# Fitting a minibinder around a thioredoxin methionine

A methionine lies at the heart of this site on a thioredoxin from Arcobacteraceae. It projects from a helix studded with charged residues, close to a strand and a short, mostly nonpolar loop. Facing it is a 66-residue minibinder. All the structures and binding outcomes here are computer predictions, not measurements.

Target sequence: MQFKKITFLTILSIVLLTGCGDSKHKEEGKVKAEIKTQFQLNNIDGTTININKKDDKVIVDEFKNKVILLDFFATWCEPCQAEIPQLNNLQENYANNFKIISVAMPEKDGSLPTTDSLKEFKEKYNVSYPIVNGKEVSELSQSFGGIKTIPTIMVIDTKGNIKENYIGVVPEEMLEVDIKKALGK

Starting binder: QLVIPYQRQGERLYYAYQYLLNDDGDDSAEDRRLFRRLLRAKLDDNDEAFDRTFERLAERIERRQQ

A model of the two together, with the target as the first chain:
Amino acid sequence: MQFKKITFLTILSIVLLTGCGDSKHKEEGKVKAEIKTQFQLNNIDGTTININKKDDKVIVDEFKNKVILLDFFATWCEPCQAEIPQLNNLQENYANNFKIISVAMPEKDGSLPTTDSLKEFKEKYNVSYPIVNGKEVSELSQSFGGIKTIPTIMVIDTKGNIKENYIGVVPEEMLEVDIKKALGK
Amino acid sequence: QLVIPYQRQGERLYYAYQYLLNDDGDDSAEDRRLFRRLLRAKLDDNDEAFDRTFERLAERIERRQQ
């Protein structure tokens, strides 16, 4: 007697874990709704920051027409901590036309930092610019090909063009040159 | 070493900066002056001055690591 009862357990397991049939679509390599272009991030102050990434352009809805510095960091990262005074100086000196947004990367074990831990970090290190978190941080990171090393800093001009992408700590003077060039000065 | 794949001026500046962080020799003041000259050349879009200055700084760094 050939009953497929073992198949029921396998099918049930597959349905619960993967969703039926979706794995077959990966074989065809079809480009479909997997191109994510909009990312909503949670500012730890309770507001949202919306990033649109399309055709290698990056626009932050809340700070249109500003030069943007995206800072990918983690609370446990000592080089990231050491960079904060320089970033504070740049934010103050260019406040009219420039905005820093720091994106909180996961902990080493892959867990998301809590809002409370980020508020404590912001206070302890006197961070003067927004810190954003949320579950869409990983998707934003993947849209840049995956942020593997922190700190990572991107300088984005007022038209959304990425002018520089630095992996690691750089001196304030280098960032200031990039900000000035992005501002047209 | 030339592992910087695109050799953008920002990448070359980052490379030079890493060596400056580890250099406390007698000539470190000249190397820092050359680094500031690189920054000025980038700001001014003077690629020829940037390339000449980077070659000079890279040669100095290489000689010190012999």

That methionine is the target's Met174. The binder's first helix meets it and the loop from Val169 to Pro171, while the second lies against the target helix from Glu173 to Lys181. Each variant is built on the current lead, initially the starting binder, and compared with it.

## Met174 and the neighboring loop

We begin with L13W plus R36Y. Predicted call: much weaker binding. The binder's Leu13, in the first helix, rests on the target's Met174, while Arg36, in the second, only grazes Glu173. Tryptophan may be too bulky here, but the variant has no reliable pose, and either replacement could be responsible.

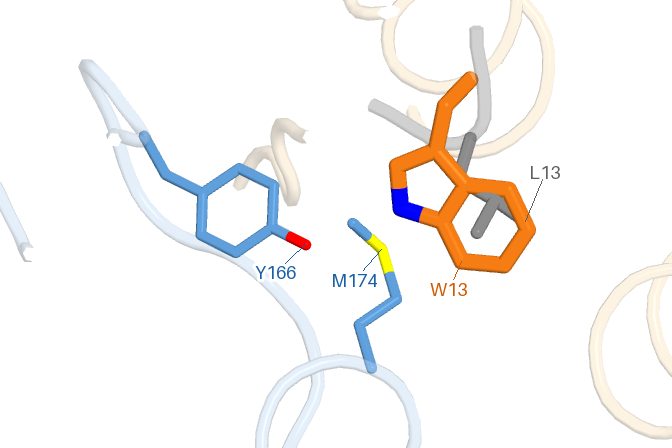
L13W overlaid on the earlier pose near Tyr166 and Met174, with the old side chain gray, the new one orange and target residues blue. Dashes in these pictures mark polar contacts in a single prediction; the text follows the consensus of the predictions, so the two can differ.

The variant with Y17F and D45E is probably a far worse binder. Tyr17, in the binder's first helix, lies against the target's Val170 and Pro171, and Asp45, in a loop, forms a salt bridge with Lys181. Removing a hydroxyl and lengthening an acid are modest changes, yet no convincing complex emerges. The original contacts do not explain why.

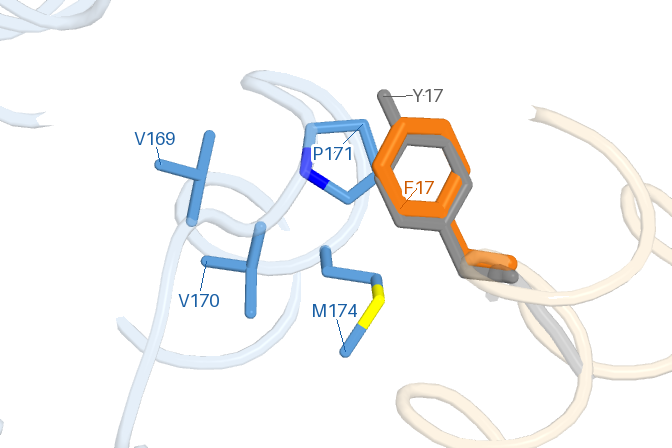
Y17F overlaid on the earlier pose, beside the target's Val169, Val170, Pro171 and Met174.

## The charged face of the target helix

Under K42E and D45E, predicted binding is far worse. Lys42, in the binder's second helix, bridges the target's Glu164 and Asp178 and leans on Val177 and Lys181. A glutamate there would face two like charges, a plausible reason the model cannot settle on a pose, though D45E may contribute too.

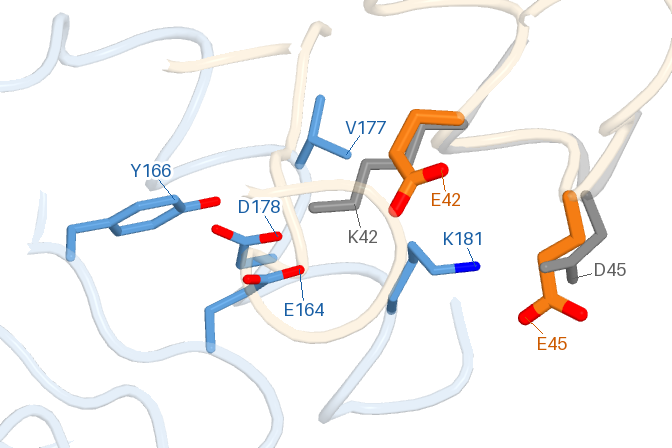
K42E and D45E overlaid on the earlier pose, with the target's Glu164, Asp178 and Lys181.

The prediction for L43V places it far below the current lead. Leu43, next along the same binder helix, packs against the target's Val177 and Lys180. This replacement alone leaves the docking uncertain. Valine is shorter and branches near the backbone, so it may reach those residues poorly and sit less comfortably in a helix.

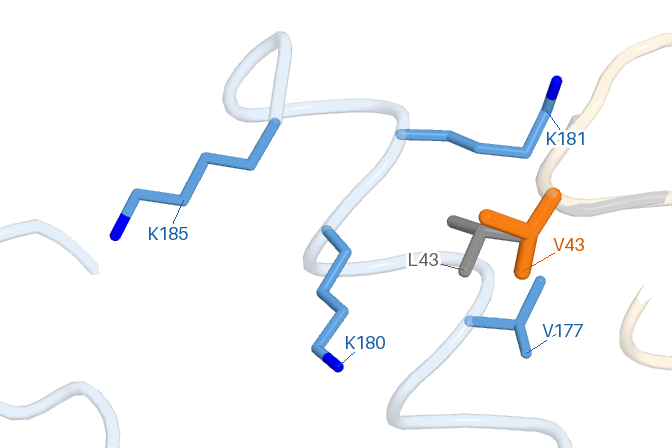
L43V overlaid on the earlier pose, near the target's Val177, Lys180 and Lys181.

## The backbone around Ile167

For binding, Y14W with L43D is predicted to be strongly detrimental. Tyr14, in the binder's first helix, hydrogen bonds to the backbone of the target's Ile167 and packs along Ile167, Gly168 and Val170. Tryptophan changes that bonding geometry, while aspartate at 43 is short and a poor helix former. With no dependable pose, their effects cannot be separated.

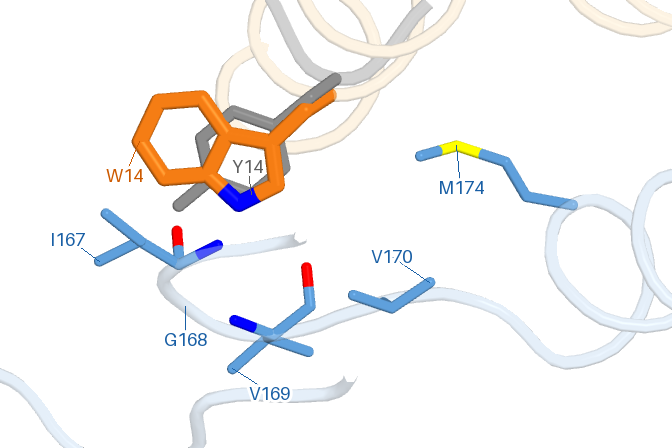
Y14W beside the target's Ile167, Gly168, Val169 and Val170.

Judged against the current lead, Y14I with Q18D confers greatly diminished predicted binding. Isoleucine has no polar group to take over Tyr14's bond to the target backbone. One turn along, the binder's Gln18 only brushes the target's Val169, and aspartate would add a charge beside that nonpolar residue. Either could explain why the binder finds no clear placement.

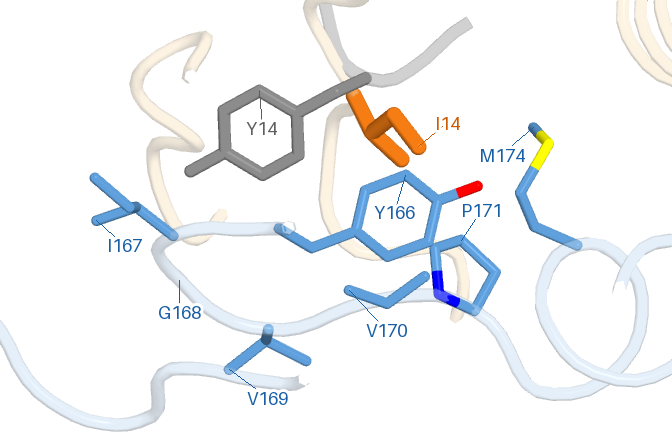
Y14I beside the target stretch from Tyr166 to Pro171.

## The acid pair and the helix flank

Next is K42L. Predicted call: sharply reduced binding. Leucine keeps a hydrocarbon surface that could meet the target's Val177, but cannot form the binder lysine's salt bridges with Glu164 and Asp178. This single change leaves no credible pose, suggesting that nonpolar packing cannot stand in for the positive charge.

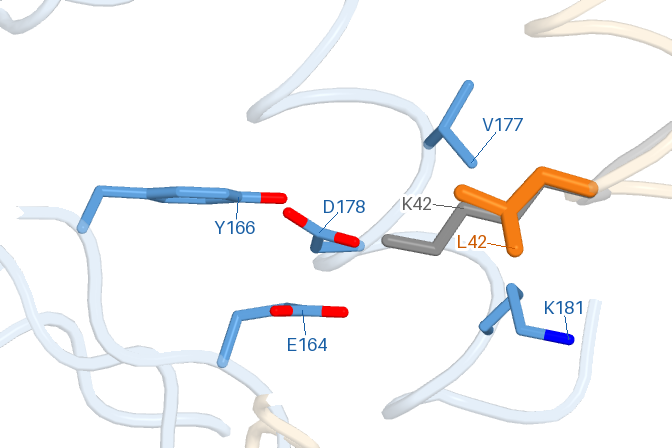
K42L overlaid on the earlier pose, with the target's Glu164, Val177 and Asp178.

A design carrying F35Y and L43I probably binds much less well. Phe35, in the binder's second helix, covers the target's Pro171 and Met174, where tyrosine would introduce a hydroxyl. Isoleucine at 43 shares valine's early branching and may similarly struggle against Val177 and Lys180. Both are conjectures, since the complex is unresolved.

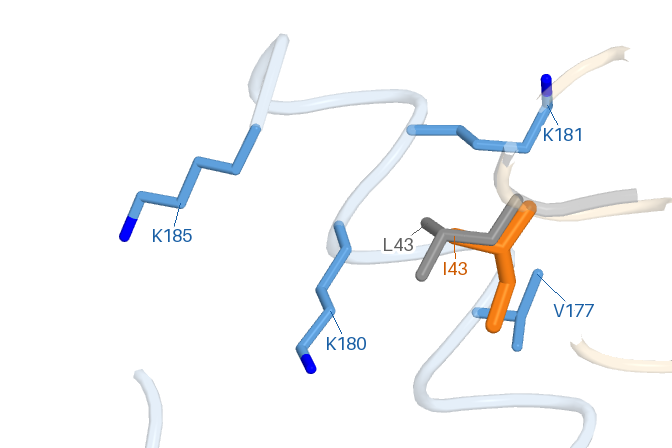
L43I overlaid on the earlier pose, near the target's Val177, Lys180 and Lys181.

Under F35N and D45N, binding is expected to be far poorer. The first replacement takes the binder's aromatic ring away from the target's Pro171 and Met174, and the second neutralizes the partner of Lys181. No trustworthy arrangement results, and either loss might be enough.

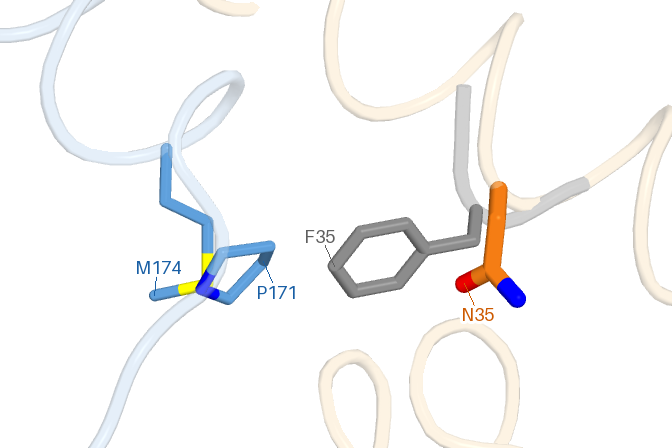
F35N overlaid on the earlier pose, beside the target's Pro171 and Met174.

Modelling puts R8T with K42Y far behind the current lead. Arg8, in a binder loop, pairs with the target's Glu164, as Lys42 does. Together the replacements strip both positive partners from that glutamate and one from Asp178, which may be why the docking is uncertain. The starting binder remains the lead.

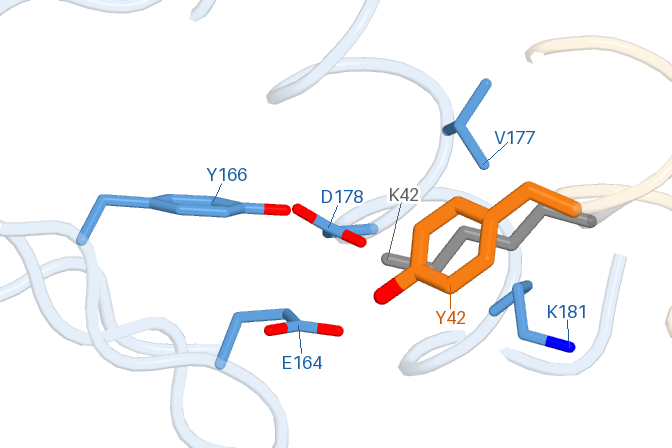
K42Y overlaid on the earlier pose, with the target's Glu164, Tyr166 and Asp178.

## From the loop backbone to Val177

For binding, L2I with Y14N is predicted to be beneficial. Binder position 2, in a loop, has no lasting target contact before or after. Asn14 keeps the hydrogen bond to the backbone of the target's Ile167 while giving up tyrosine's packing. A compact amide may suit this backbone better than a large ring, although L2I's share is unknown. Both replacements are carried forward.

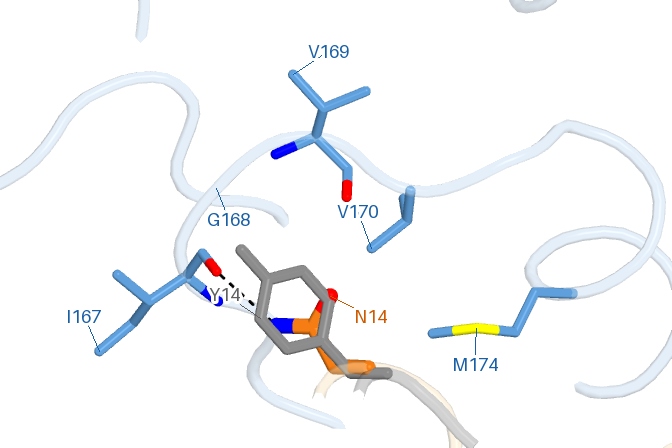
Y14N beside the target's Ile167, Gly168, Val169 and Val170.

Against this new lead, Q1R with L39Y confers much weaker predicted binding. The binder's first residue stays clear of the target either way. Leu39, in the second helix, packs on the target's Glu173, Met174 and Val177. Tyrosine adds hydrogen bonds to the backbone of the first two but loses Val177.

Elsewhere, the binder's Glu11 gains a backbone hydrogen bond to Glu164, but Tyr17 leaves Val170, Phe35 leaves Pro171, and Lys42 drops a hydrogen bond it now makes to Tyr166 in the lead. The larger ring may be disturbing the surrounding fit, at a cost the new bonds do not repay.

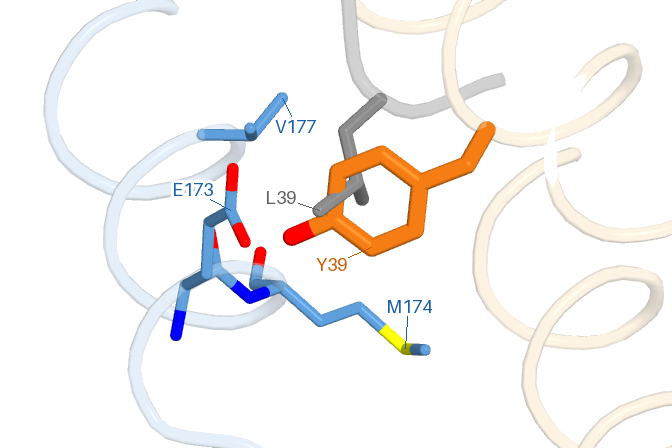
L39Y against the target's Glu173, Met174 and Val177.

Now consider L39N with D44E. Predicted call: greatly reduced binding. The binder's Asp44, in the second helix, has no persistent target contact. Asparagine at 39 puts a small polar group where leucine met the target's Met174 and Val177. Lost packing seems the likelier cause, but the change is not isolated and the model offers no firm pose.

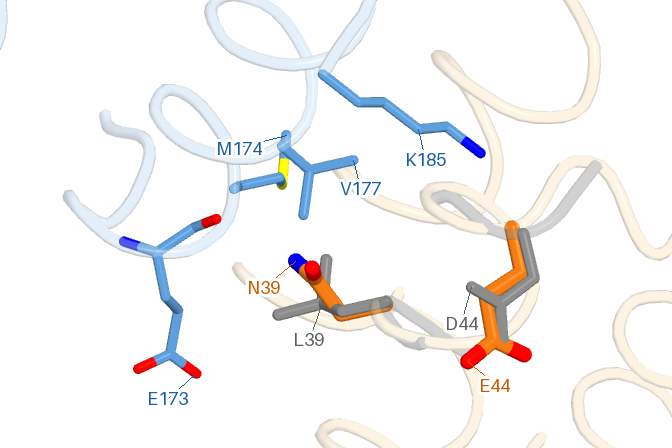
L39N and D44E overlaid on the earlier pose, with the target's Glu173, Met174, Val177 and Lys185.

## The Lys180 and Lys181 end

The L43E variant is probably a better binder. Glu43 still packs on the target's Val177, and it turns leucine's simple contact with Lys180 into a salt bridge. The binder shifts, and its Lys42 comes off Val177. Glutamate seems to combine reach, charge and a liking for helices, which valine, isoleucine and aspartate each lack in part. This becomes the current lead.

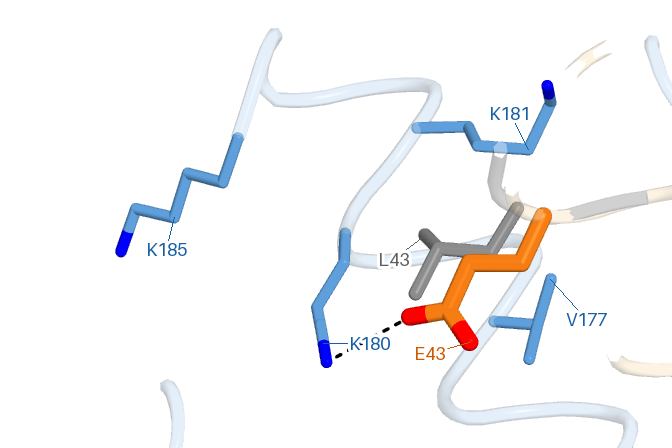
L43E beside the target's Val177, Lys180 and Lys181.

Under D45W, modelled binding is far worse. The binder's Asp45 forms a salt bridge with the target's Lys181, whereas tryptophan only lies against that lysine, and the pose moves. Extra surface apparently does not compensate for the lost charge pair, so aspartate stays.

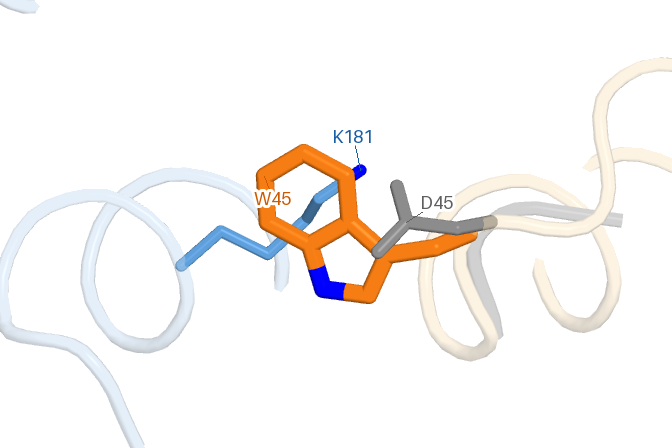
D45W next to the target's Lys181.

## Along the strand, loop and acid pair

The prediction ranks E11R with N14V far below the current lead. Glu11, in the binder's first helix, only skims the target's Glu164, and arginine makes no lasting contact despite its complementary charge. In the lead, Asn14 now packs on Tyr166 as well as bonding to the Ile167 backbone. Valine retains only the packing.

The binder shifts, bringing Lys42 onto Met174 and Val177 but separating Arg8 from Glu164, Leu13 from Met174 and Tyr17 from Val169. This fits the idea that the bond from position 14 anchors the first helix, though E11R could also be involved.

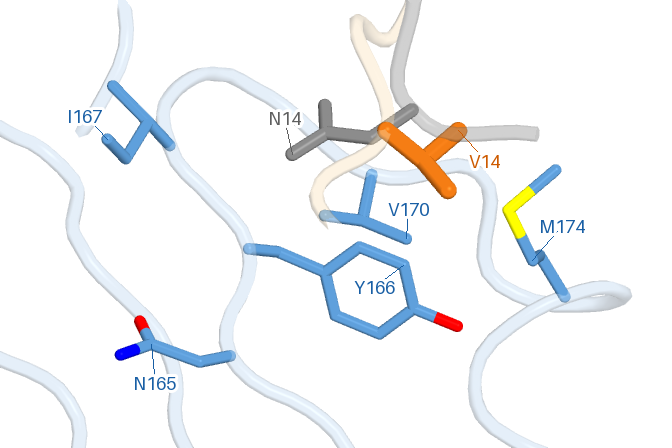
N14V near the target's Asn165, Tyr166 and Ile167.

For binding, I4A with Y17W is expected to be beneficial. Position 4, in a binder loop, stays off the target in both forms. Tyr17 packs on the target's Val169, Val170 and Pro171. In a shifted pose, tryptophan keeps the latter two contacts and hydrogen bonds to the Val169 backbone. Its indole offers both a broad face and an NH donor, a plausible advantage, although I4A may also help. Both replacements join the lead.

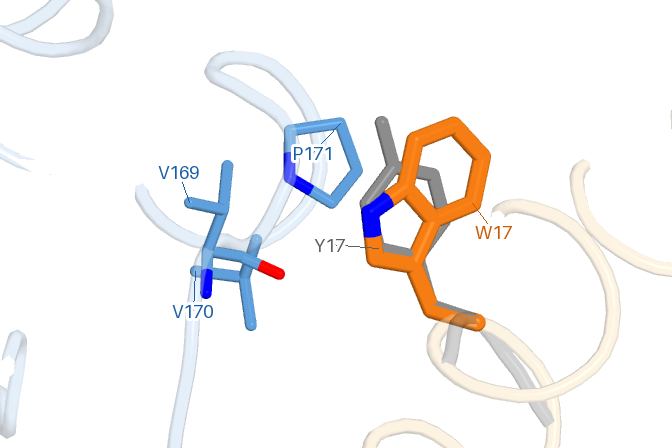
Y17W against the target's Val169, Val170 and Pro171.

Judged against that lead, Q18N with K42R confers diminished predicted binding. The binder's Gln18 now hydrogen bonds to the backbone of the target's Ile167 and Val169, which the shorter asparagine scarcely reaches. Arg42 keeps both salt bridges and the backbone bond to Lys181, and adds packing on Val177 and Lys181, but loses the hydrogen bond to Tyr166. The lost bonds may explain the decline, which cannot be assigned to either replacement alone.

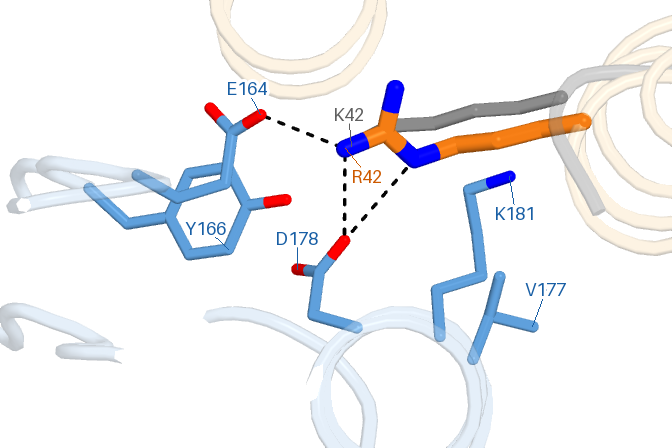
K42R among the target's Glu164, Tyr166, Val177, Asp178 and Lys181.

## The whole interface

The best design overall carries L2I, I4A, Y14N, Y17W and L43E. It is predicted to bind far better than the starting binder, and its interface is modelled with confidence.

Final binder: QIVAPYQRQGERLNYAWQYLLNDDGDDSAEDRRLFRRLLRAKEDDNDEAFDRTFERLAERIERRQQ

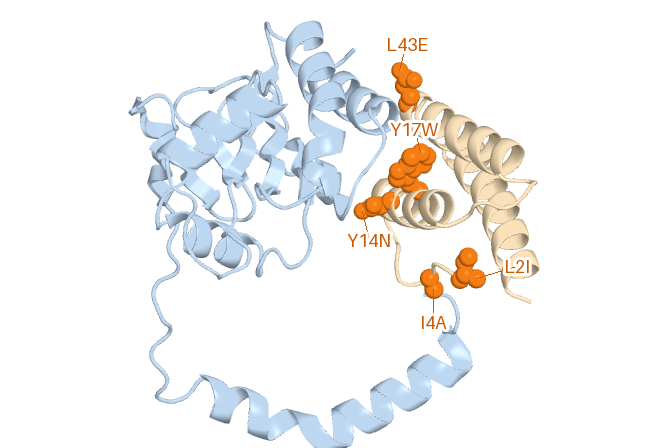
The final complex, with the target pale blue, the binder pale orange and side chains that differ from the start shown as orange spheres.

The predictions favor a nonpolar center with carefully matched polar groups around it. In the center, the binder's Leu13 and Leu39 meet the target's Met174, and Phe35 covers Pro171. Variants with larger or more polar residues at these positions all fare much worse, though each also carries a second change.

Along the target's strand and loop, the favored side chains can bond to backbone: a compact asparagine at binder position 14, tryptophan at 17 and glutamine at 18. These preferences also come from paired replacements, so they remain tentative.

Around the edge, the predictions favor complementary charge. The binder's Arg8 and Lys42 meet Glu164, with Lys42 also reaching Asp178, while Arg36 pairs with Glu173, Glu43 with Lys180 and Asp45 with Lys181. Single replacements give the clearest guidance: keep a positive charge at 42, use glutamate at 43 and retain aspartate at 45. Avoid trading these charges for nonpolar side chains, and avoid short or beta-branched residues at 43.